Designing a nanobody against a Thauera dehydratase

Our target is a putative pterin-4-alpha-carbinolamine dehydratase from Thauera: MDSEAVATPGTPVVALTEDEIRRELAGVPAWQREGDRLVREFAFANFDRTMAFVNAVAWVAHAEDHHPDLLVSYARCRVEYSTHDCNGLSQRDFNCARQLDQLYARRA

Our starting nanobody, numbered sequentially along the chain, is: EVQLVESGGGLVQTGGSLRLSCTASGSDIRDLSMGWYRQVPGTQYELVAGITRRGRIRYEDSVKGRFTISRDNAKNTLYLQMNSLKPEDTGMYYCAGIDSALGTISWGQGTQVTVSS

Backbone model:
């Protein structure tokens, strides 16, 4: 059993190829690629609802050990994922994007 | 596929206590980052408490000191001990598990907590 290889610190994060990114983007149609970033803006009725989402996003970032950039306004939250370790996008970016979509879908 | 089943909800008076349980199947809870969310119908989901795969714990400010999240790995079960309950704690409580390998969040069916004045 090589369980340590899966969780070993320092394992290189592999950048996705252009074909892989295209395929992953199909699974997150509300997200857009901007260079080496994966971006979505989420909309809300007011600041309380926006901040509830922001706090849930912070939890996902903590749980996945993968932190996005956030721009928070009264009724909007722009989320930007990237993977600096590979100078591009990795599976982590798309996994987190899907999780945020699921959080947003349940907000109602 | 991970399945989560909550129990332990009910009706309790202000100041009372409840313990929620969430039993997982289809995955070992040591591989999941898990949490409790609550919702009053028509409102947003609110993270109440979370525990990462590595055991790091976070609480929503309004429940700190009153609620305790824990897990029993041998029983594959997540708990939420809720003390000093208030009417504003009323809501449907959901167990959630983040599966990092699949990039998904699994949810239970929810268990109702009602705190009377």
């Amino acid at each position: 059993m090589d369980s340590e290889a899966v969780a070993t610190p320092g394992t290189p994060v592999v950048a996705l190829t252009e074909d892989e990114i295209r395929r992953e983007l199909a699974g997150v149609p509300a997200w857009q690629r901007e260079g080496d970033r994966l971006v979505r803006e989420f909309a809300f009725a007011n600041f309380d609802r926006t901040m509830a989402f922001v706090n849930a996003v912070a939890w996902v970032a903590h749980a996945e050990d993968h932190h996005p950039d956030l721009l928070v306004s009264y009724a909007r939250c722009r989320v930007e994922y990237s993977t600096h370790d590979c100078n591009g996008l990795s599976q982590r970016d798309f996994n987190c994007a899907r999780q945020l979509d699921q959080l947003y879908a349940r907000r109602a | 596929e991970v399945q989560l089943v909550e129990s332990g909800g009910g009706l309790v008076q202000t100041g009372g206590s409840l313990r929620l349980s969430c039993t997982a199947s289809g995955s070992d809870i040591r591989d999941l980052s898990m949490g409790w969310y609550r919702q009053v119908p028509g409102t947003q989901y609110e993270l109440v408490a979370g525990i990462t795969r590595r055991g790091r714990i976070r609480y929503e400010d309004s429940v700190k000191g009153r609620f305790t999240i824990s897990r029993d790995n041998a029983k594959n079960t997540l708990y939420l001990q809720m003390n000093s309950l208030k009417p504003e704690d009323t809501g449907m409580y959901y167990c959630a598990g983040i599966d990092s390998a699949l990039g998904t969040i699994s949810w239970g069916q929810g268990t109702q907590v009602t705190v009377s004045s």

Every structure and binding effect here is a computed prediction, not a laboratory measurement.

1. We compute I98E/G103S against the reference, our best design so far and at present the starting one; the result is strongly negative for binding. In the binder's CDR3, I98 lies loosely against the target's W59 and V60, and G103 near the target's Q102. The variant cannot be placed reliably. A charge beside greasy side chains may be the trouble, but we cannot separate the changes, and we keep neither.

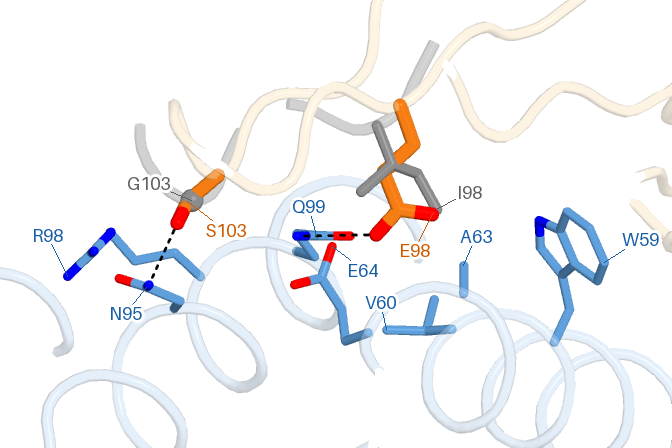
I98E/G103S near target W59, V60, E64 and Q99, with old side chains gray, new ones orange and target residues blue. Only one of the repeated predictions is pictured each time, with dashes for its possible hydrogen bonds; some don't hold up in repeat predictions, and the text doesn't count them.

2. When S33D/I105P enters the reference, predicted binding declines sharply, with no dependable pose. The binder's S33, in CDR1, rests on target A63. Its I105, in CDR3, covers target Q99 and L103 and makes a backbone hydrogen bond to target Q102. Proline lacks a backbone NH and aspartate adds charge, so either could disrupt the fit. We drop both.

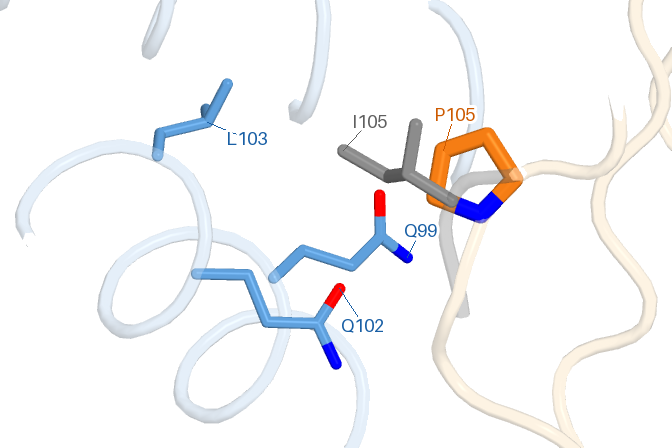
I105P beside target Q99, Q102 and L103.

3. The thing to know about R58K/I98L is that it strengthens the predicted interaction. In CDR2, lysine lies against target W59 as arginine did. L98 settles onto target W59 and V60, which isoleucine only brushed, and the binder's G103 gains a backbone hydrogen bond to target Q102. Closer nonpolar contact is a plausible reason, though the credit is shared. This becomes the reference.

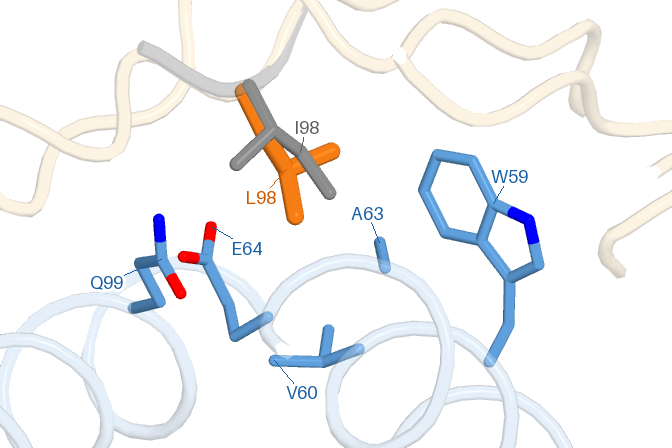
I98L among target W59, V60, A63, E64 and Q99.

4. Computed against the reference, L102Y/T104F is about flat for binding. The binder's Y102 adds a backbone hydrogen bond to target R98, while F104, like threonine, only grazes target Q99 and Q102. These CDR3 side chains seem too peripheral for rings to help. The reference stays.

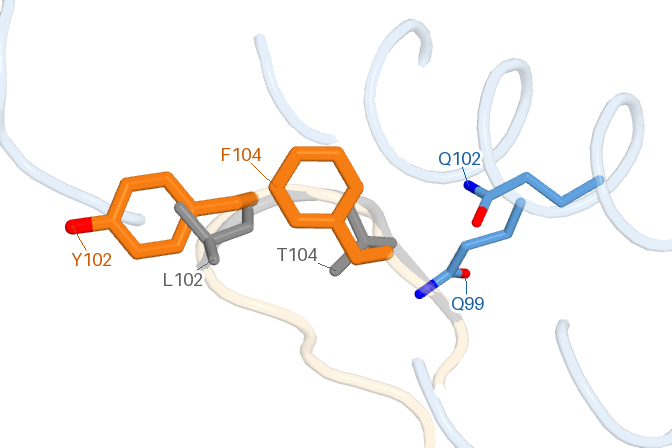
L102Y/T104F near target Q99 and Q102.

5. With M34Y/I105R, predicted binding falls steeply, and no trustworthy pose emerges. The binder's M34, in CDR1, hardly meets target W59, so tyrosine might disturb the nanobody's own core. Arginine would bring charge to where isoleucine covers target L103. We discard the pair.

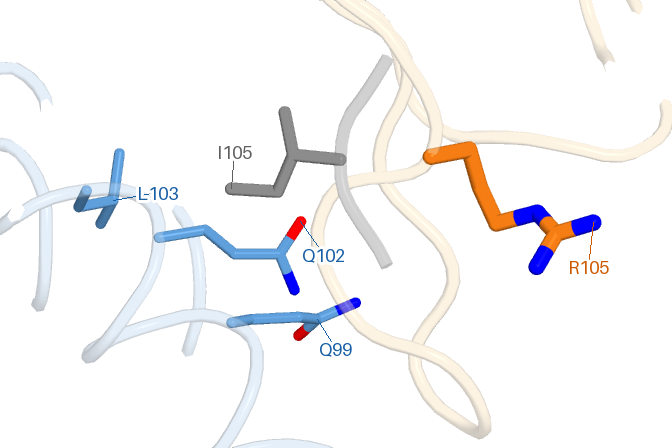
I105R, laid onto the earlier design's pose, beside target Q99, Q102 and L103.

6. What matters about G35D/I105P is that it greatly weakens the predicted interaction, again leaving the pose unresolved. The binder's G35, in CDR1, sits by target W59, probably a poor neighbor for aspartate. Proline at binder position 105 has now appeared in two large losses, which is suggestive, though it has never come alone. We keep neither.

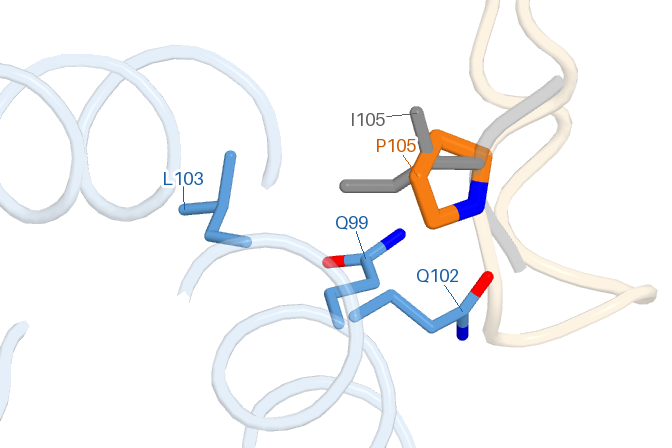
I105P, laid onto the earlier design's pose, with target Q99, Q102 and L103.

7. For S100A/L102S, the computed result is negative for binding. The binder's S100, in CDR3, hydrogen-bonds to target E64 and, through its backbone, to target N95. Alanine retains only the backbone bond, while S102 stays marginal to target R98. The missing hydroxyl is the likelier cost, and a new contact from binder R54 to target P9 does not repay it. The reference stands.

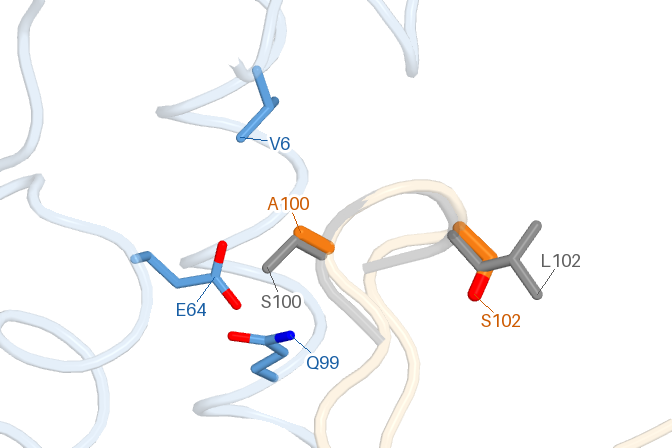
S100A/L102S with target V6, E64 and Q99.

8. When we introduce L98I/D99E, predicted binding holds roughly steady. Isoleucine now sits against target W59 and V60 too, so leucine's role in step 3 is uncertain. The binder's E99, like aspartate, just skims target Q99. The framework gains one hydrogen bond but loses those to target R49 and R106. We stay with the reference.

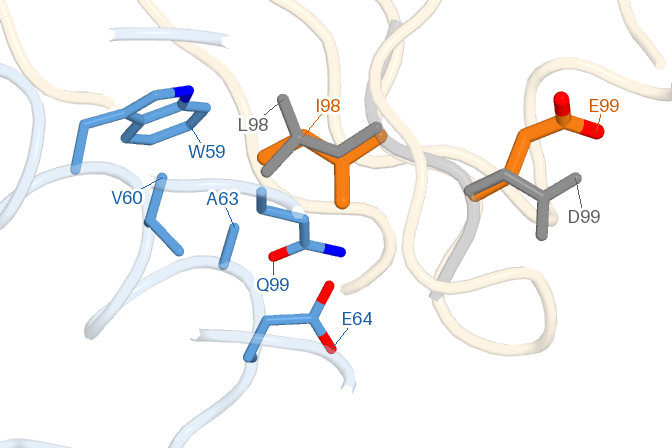
L98I/D99E near target W59, V60, A63, E64 and Q99.

9. The point about S33L/M34L is that it severely weakens the predicted interaction. In the reference, the binder's S33 lies against target W59, with M34 barely involved. The variant has no reliable pose to inspect, but leucine may crowd a spot that accommodates serine. Both are dropped.

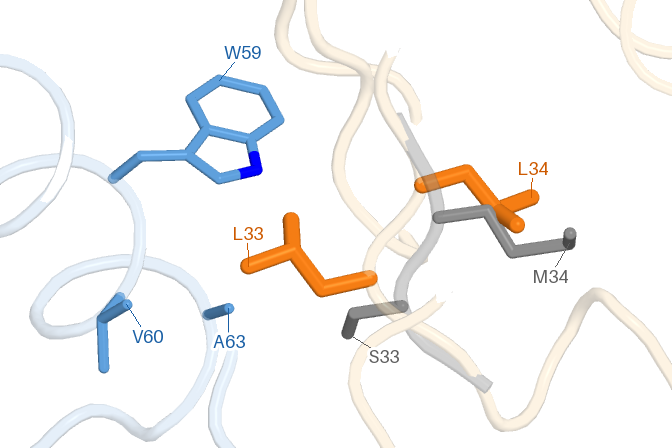
S33L/M34L facing target W59, V60 and A63.

10. We compute D99Q/T104N against the reference, and it is positive for binding. Before and after, the binder's residue 99 only grazes target Q99, and its residue 104 grazes target Q99 and Q102. The contacts do not explain the gain, though removing a negative charge might matter. The pair joins the reference.

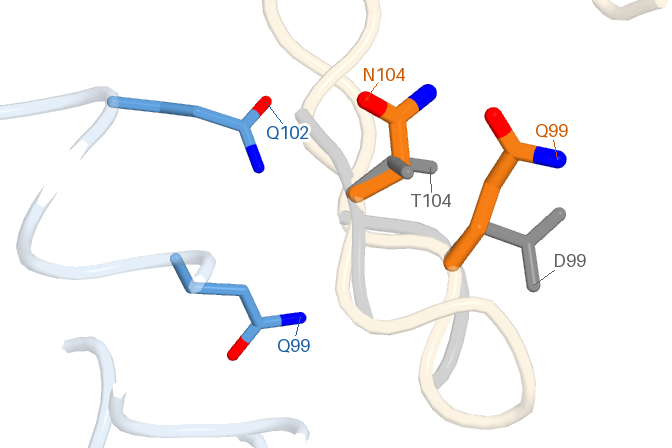
D99Q/T104N beside target Q99 and Q102.

11. With R53K/L102I in place, predicted binding is little changed. The binder's R53, in CDR2, has a salt bridge to target E64 that lysine does not maintain, and its L98 slips off target W59. Meanwhile I102 gains a backbone hydrogen bond to target R98. These may cancel, or the salt bridge may be worth little. We keep the reference.

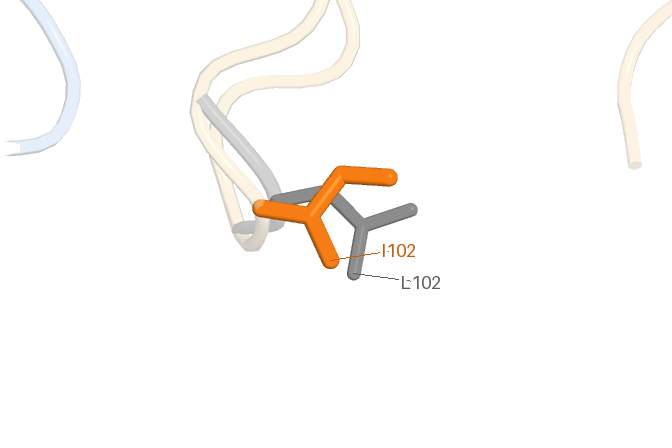
L102I, with no target residue close enough to draw.

12. The thing to know about S100V/A101E is that it weakens the predicted interaction. Valine loses both of serine's hydrogen bonds, to target E64 and N95, while the binder's E101 remains as peripheral to N95 as alanine. Extra packing elsewhere does not compensate. As in step 7, the serine looks valuable, and we keep neither change.

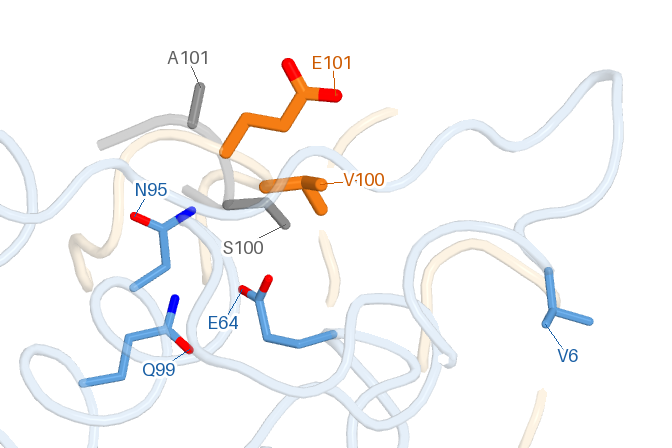
S100V/A101E near target V6, E64, N95 and Q99.

13. Computed against the reference, G35M/I105Y is negative for binding. Methionine reaches target W59, and tyrosine keeps isoleucine's contacts while also leaning on target Q102. But the binder's S33 leaves target A63, and its framework W107 leaves target L103. The added bulk may displace its neighbors. The reference stays.

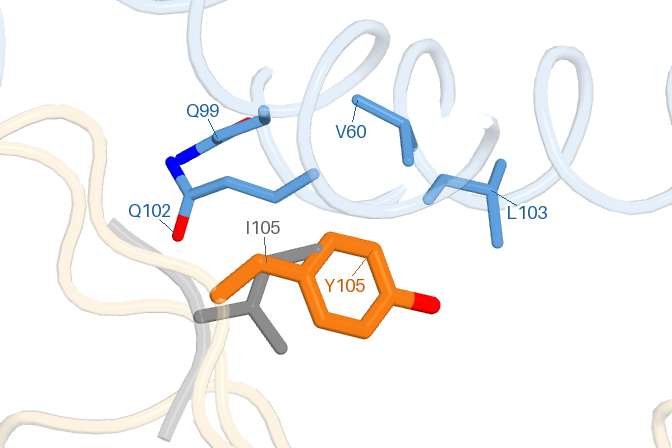
I105Y beside target V60, Q99, Q102 and L103.

14. When R56T/N104H is introduced, predicted binding stays about level. The binder's R56, in CDR2, lies against target H62 and hydrogen-bonds to it; threonine makes no lasting contact. H104 remains at the margin of target Q99 and Q102, and binder I105 gains contact with Q102. The arginine appears dispensable here, but the reference is unchanged.

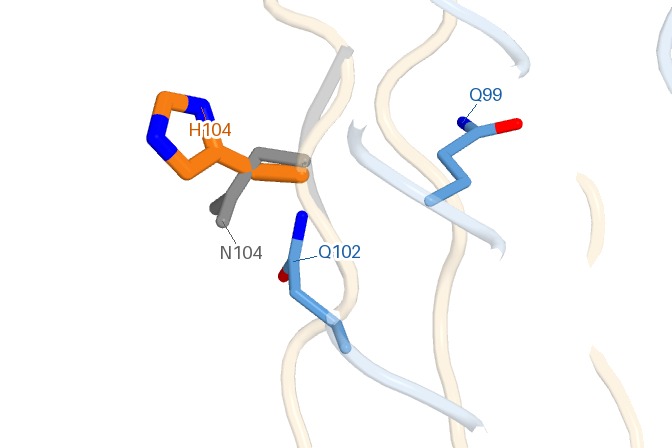
N104H near target Q99 and Q102.

15. What matters about G35L/K58Q is that it strengthens the predicted interaction. Leucine presses against target W59, which glycine scarcely reached. Glutamine stays on that ring and adds a hydrogen bond to the backbone of target N55. The binder's framework shifts too: Y37 bonds to the backbone of target L103, while contacts to target R49, A52 and R106 are lost. Filling a gap and adding a polar anchor could both help. This is the new reference.

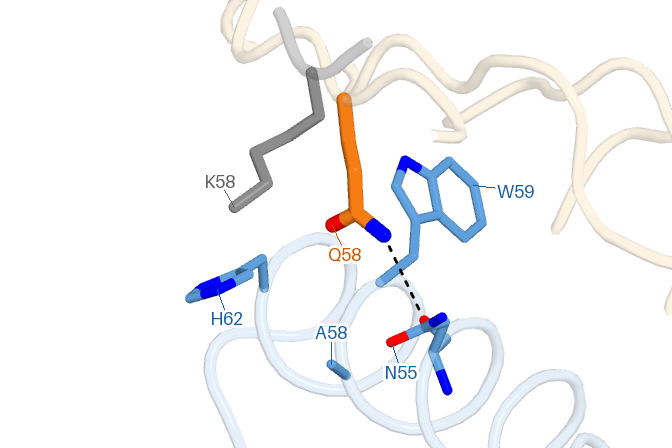
K58Q among target N55, A58, W59 and H62.

16. For G50D/S100V, the computed result is strongly negative for binding. In CDR2, aspartate replaces a glycine near target W59 and hydrogen-bonds to target H62. Valine touches target E64 but loses serine's bond to it. The binder's S33 also leaves target W59, and its Y37 leaves target L103. A new bond apparently cannot offset this disruption, and we discard both changes.

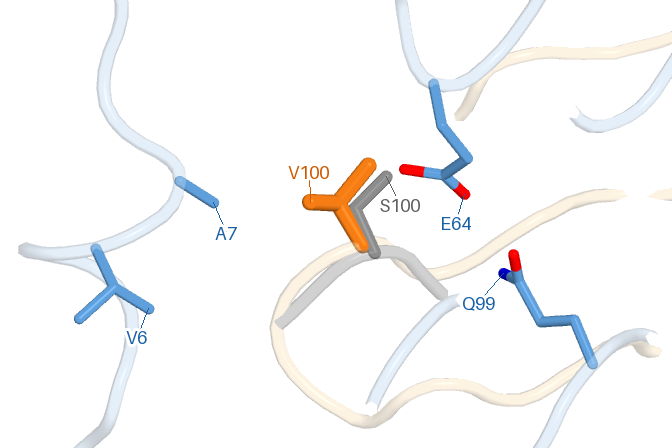
S100V with target V6, A7, E64 and Q99.

17. With M34I/Q58V, predicted binding declines. The binder's I34 loses methionine's faint contact with target W59. V58 still meets that ring but cannot bond to target N55, and framework bonds to the backbones of target R49 and L103 disappear. Despite a new salt bridge from binder R54 to target D65, these losses seem to dominate. The reference stands.

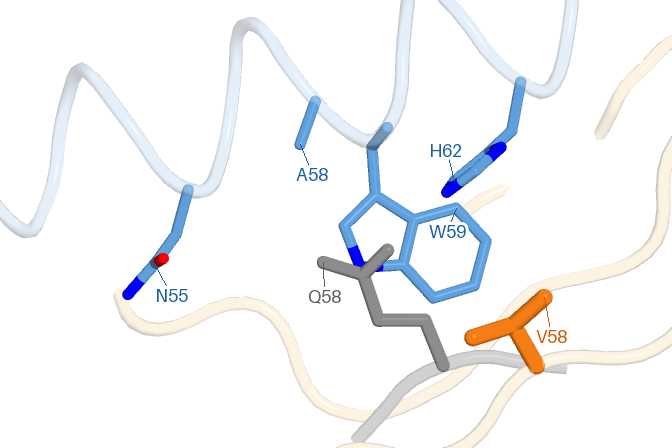
Q58V among target N55, A58, W59 and H62.

18. The point about L35R/L102Y is that it greatly weakens the predicted interaction, leaving no credible pose. Tyrosine at the binder's peripheral position 102 was tolerated in step 4. Suspicion therefore falls on arginine, which puts a long, charged side chain where leucine fits against target W59. We keep neither.

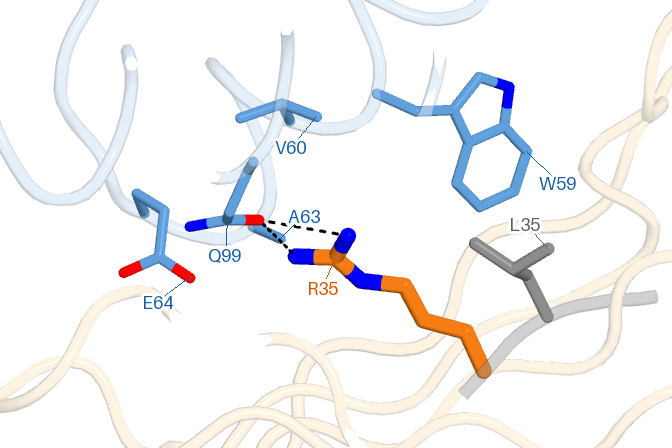
L35R near target W59, V60, A63, E64 and Q99.

19. We compute S33Y/M34V against the reference, and it is negative for binding. The binder's Y33 meets target A63, whereas serine met W59, and V34 has no steady contact. Binder Y37 loses its hold on target L103 and bonds to R106 instead. The larger ring may be shifting the whole face. Both changes are dropped.

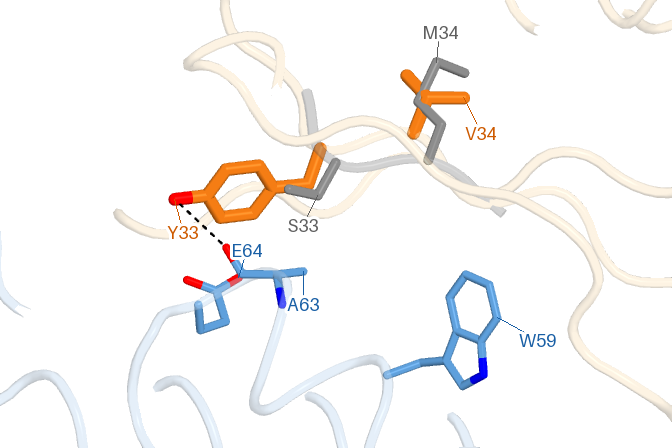
S33Y/M34V facing target W59, A63 and E64.

Our best design is the reference from step 15, carrying G35L/R58Q/I98L/D99Q/T104N. It is predicted to bind far better than the start, with moderate confidence in the modelled interface.

Its sequence is: EVQLVESGGGLVQTGGSLRLSCTASGSDIRDLSMLWYRQVPGTQYELVAGITRRGRIQYEDSVKGRFTISRDNAKNTLYLQMNSLKPEDTGMYYCAGLQSALGNISWGQGTQVTVSS

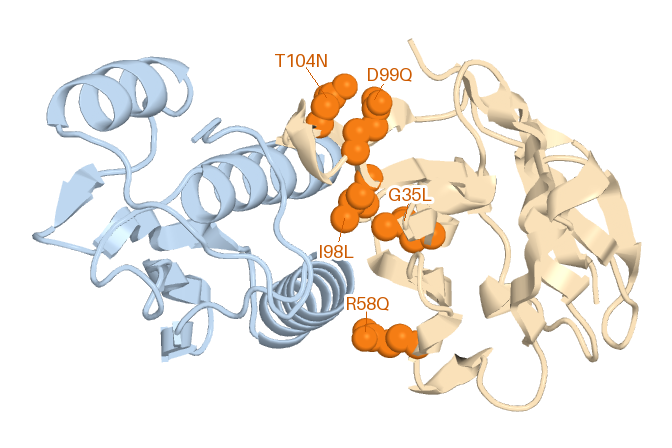
The final complex, target pale blue and binder pale orange, with side chains that differ from the start as orange spheres.

So what does this target want? The predictions favor covering two helical patches. Around target W59, they favor the binder's aliphatic L35, L47 and L98, a small S33, and Q58, which also bonds to target N55. Along target Q99 to R107, they favor the binder's I105, with its backbone bond to target Q102, and the framework aromatics Y37, Y45, Y94 and W107. Between the patches, binder S100 offers a hydroxyl to target E64. Neutral amides at binder positions 99 and 104 are favored together, for unclear reasons, while 102 and 104 appear tolerant.

The predictions argue against charge at binder positions 35, 50 and 98, charge or bulk at 33, proline, arginine or tyrosine at 105, replacing M34, and losing the hydroxyl at 100. Every change came with a partner, so each of these preferences remains an inference.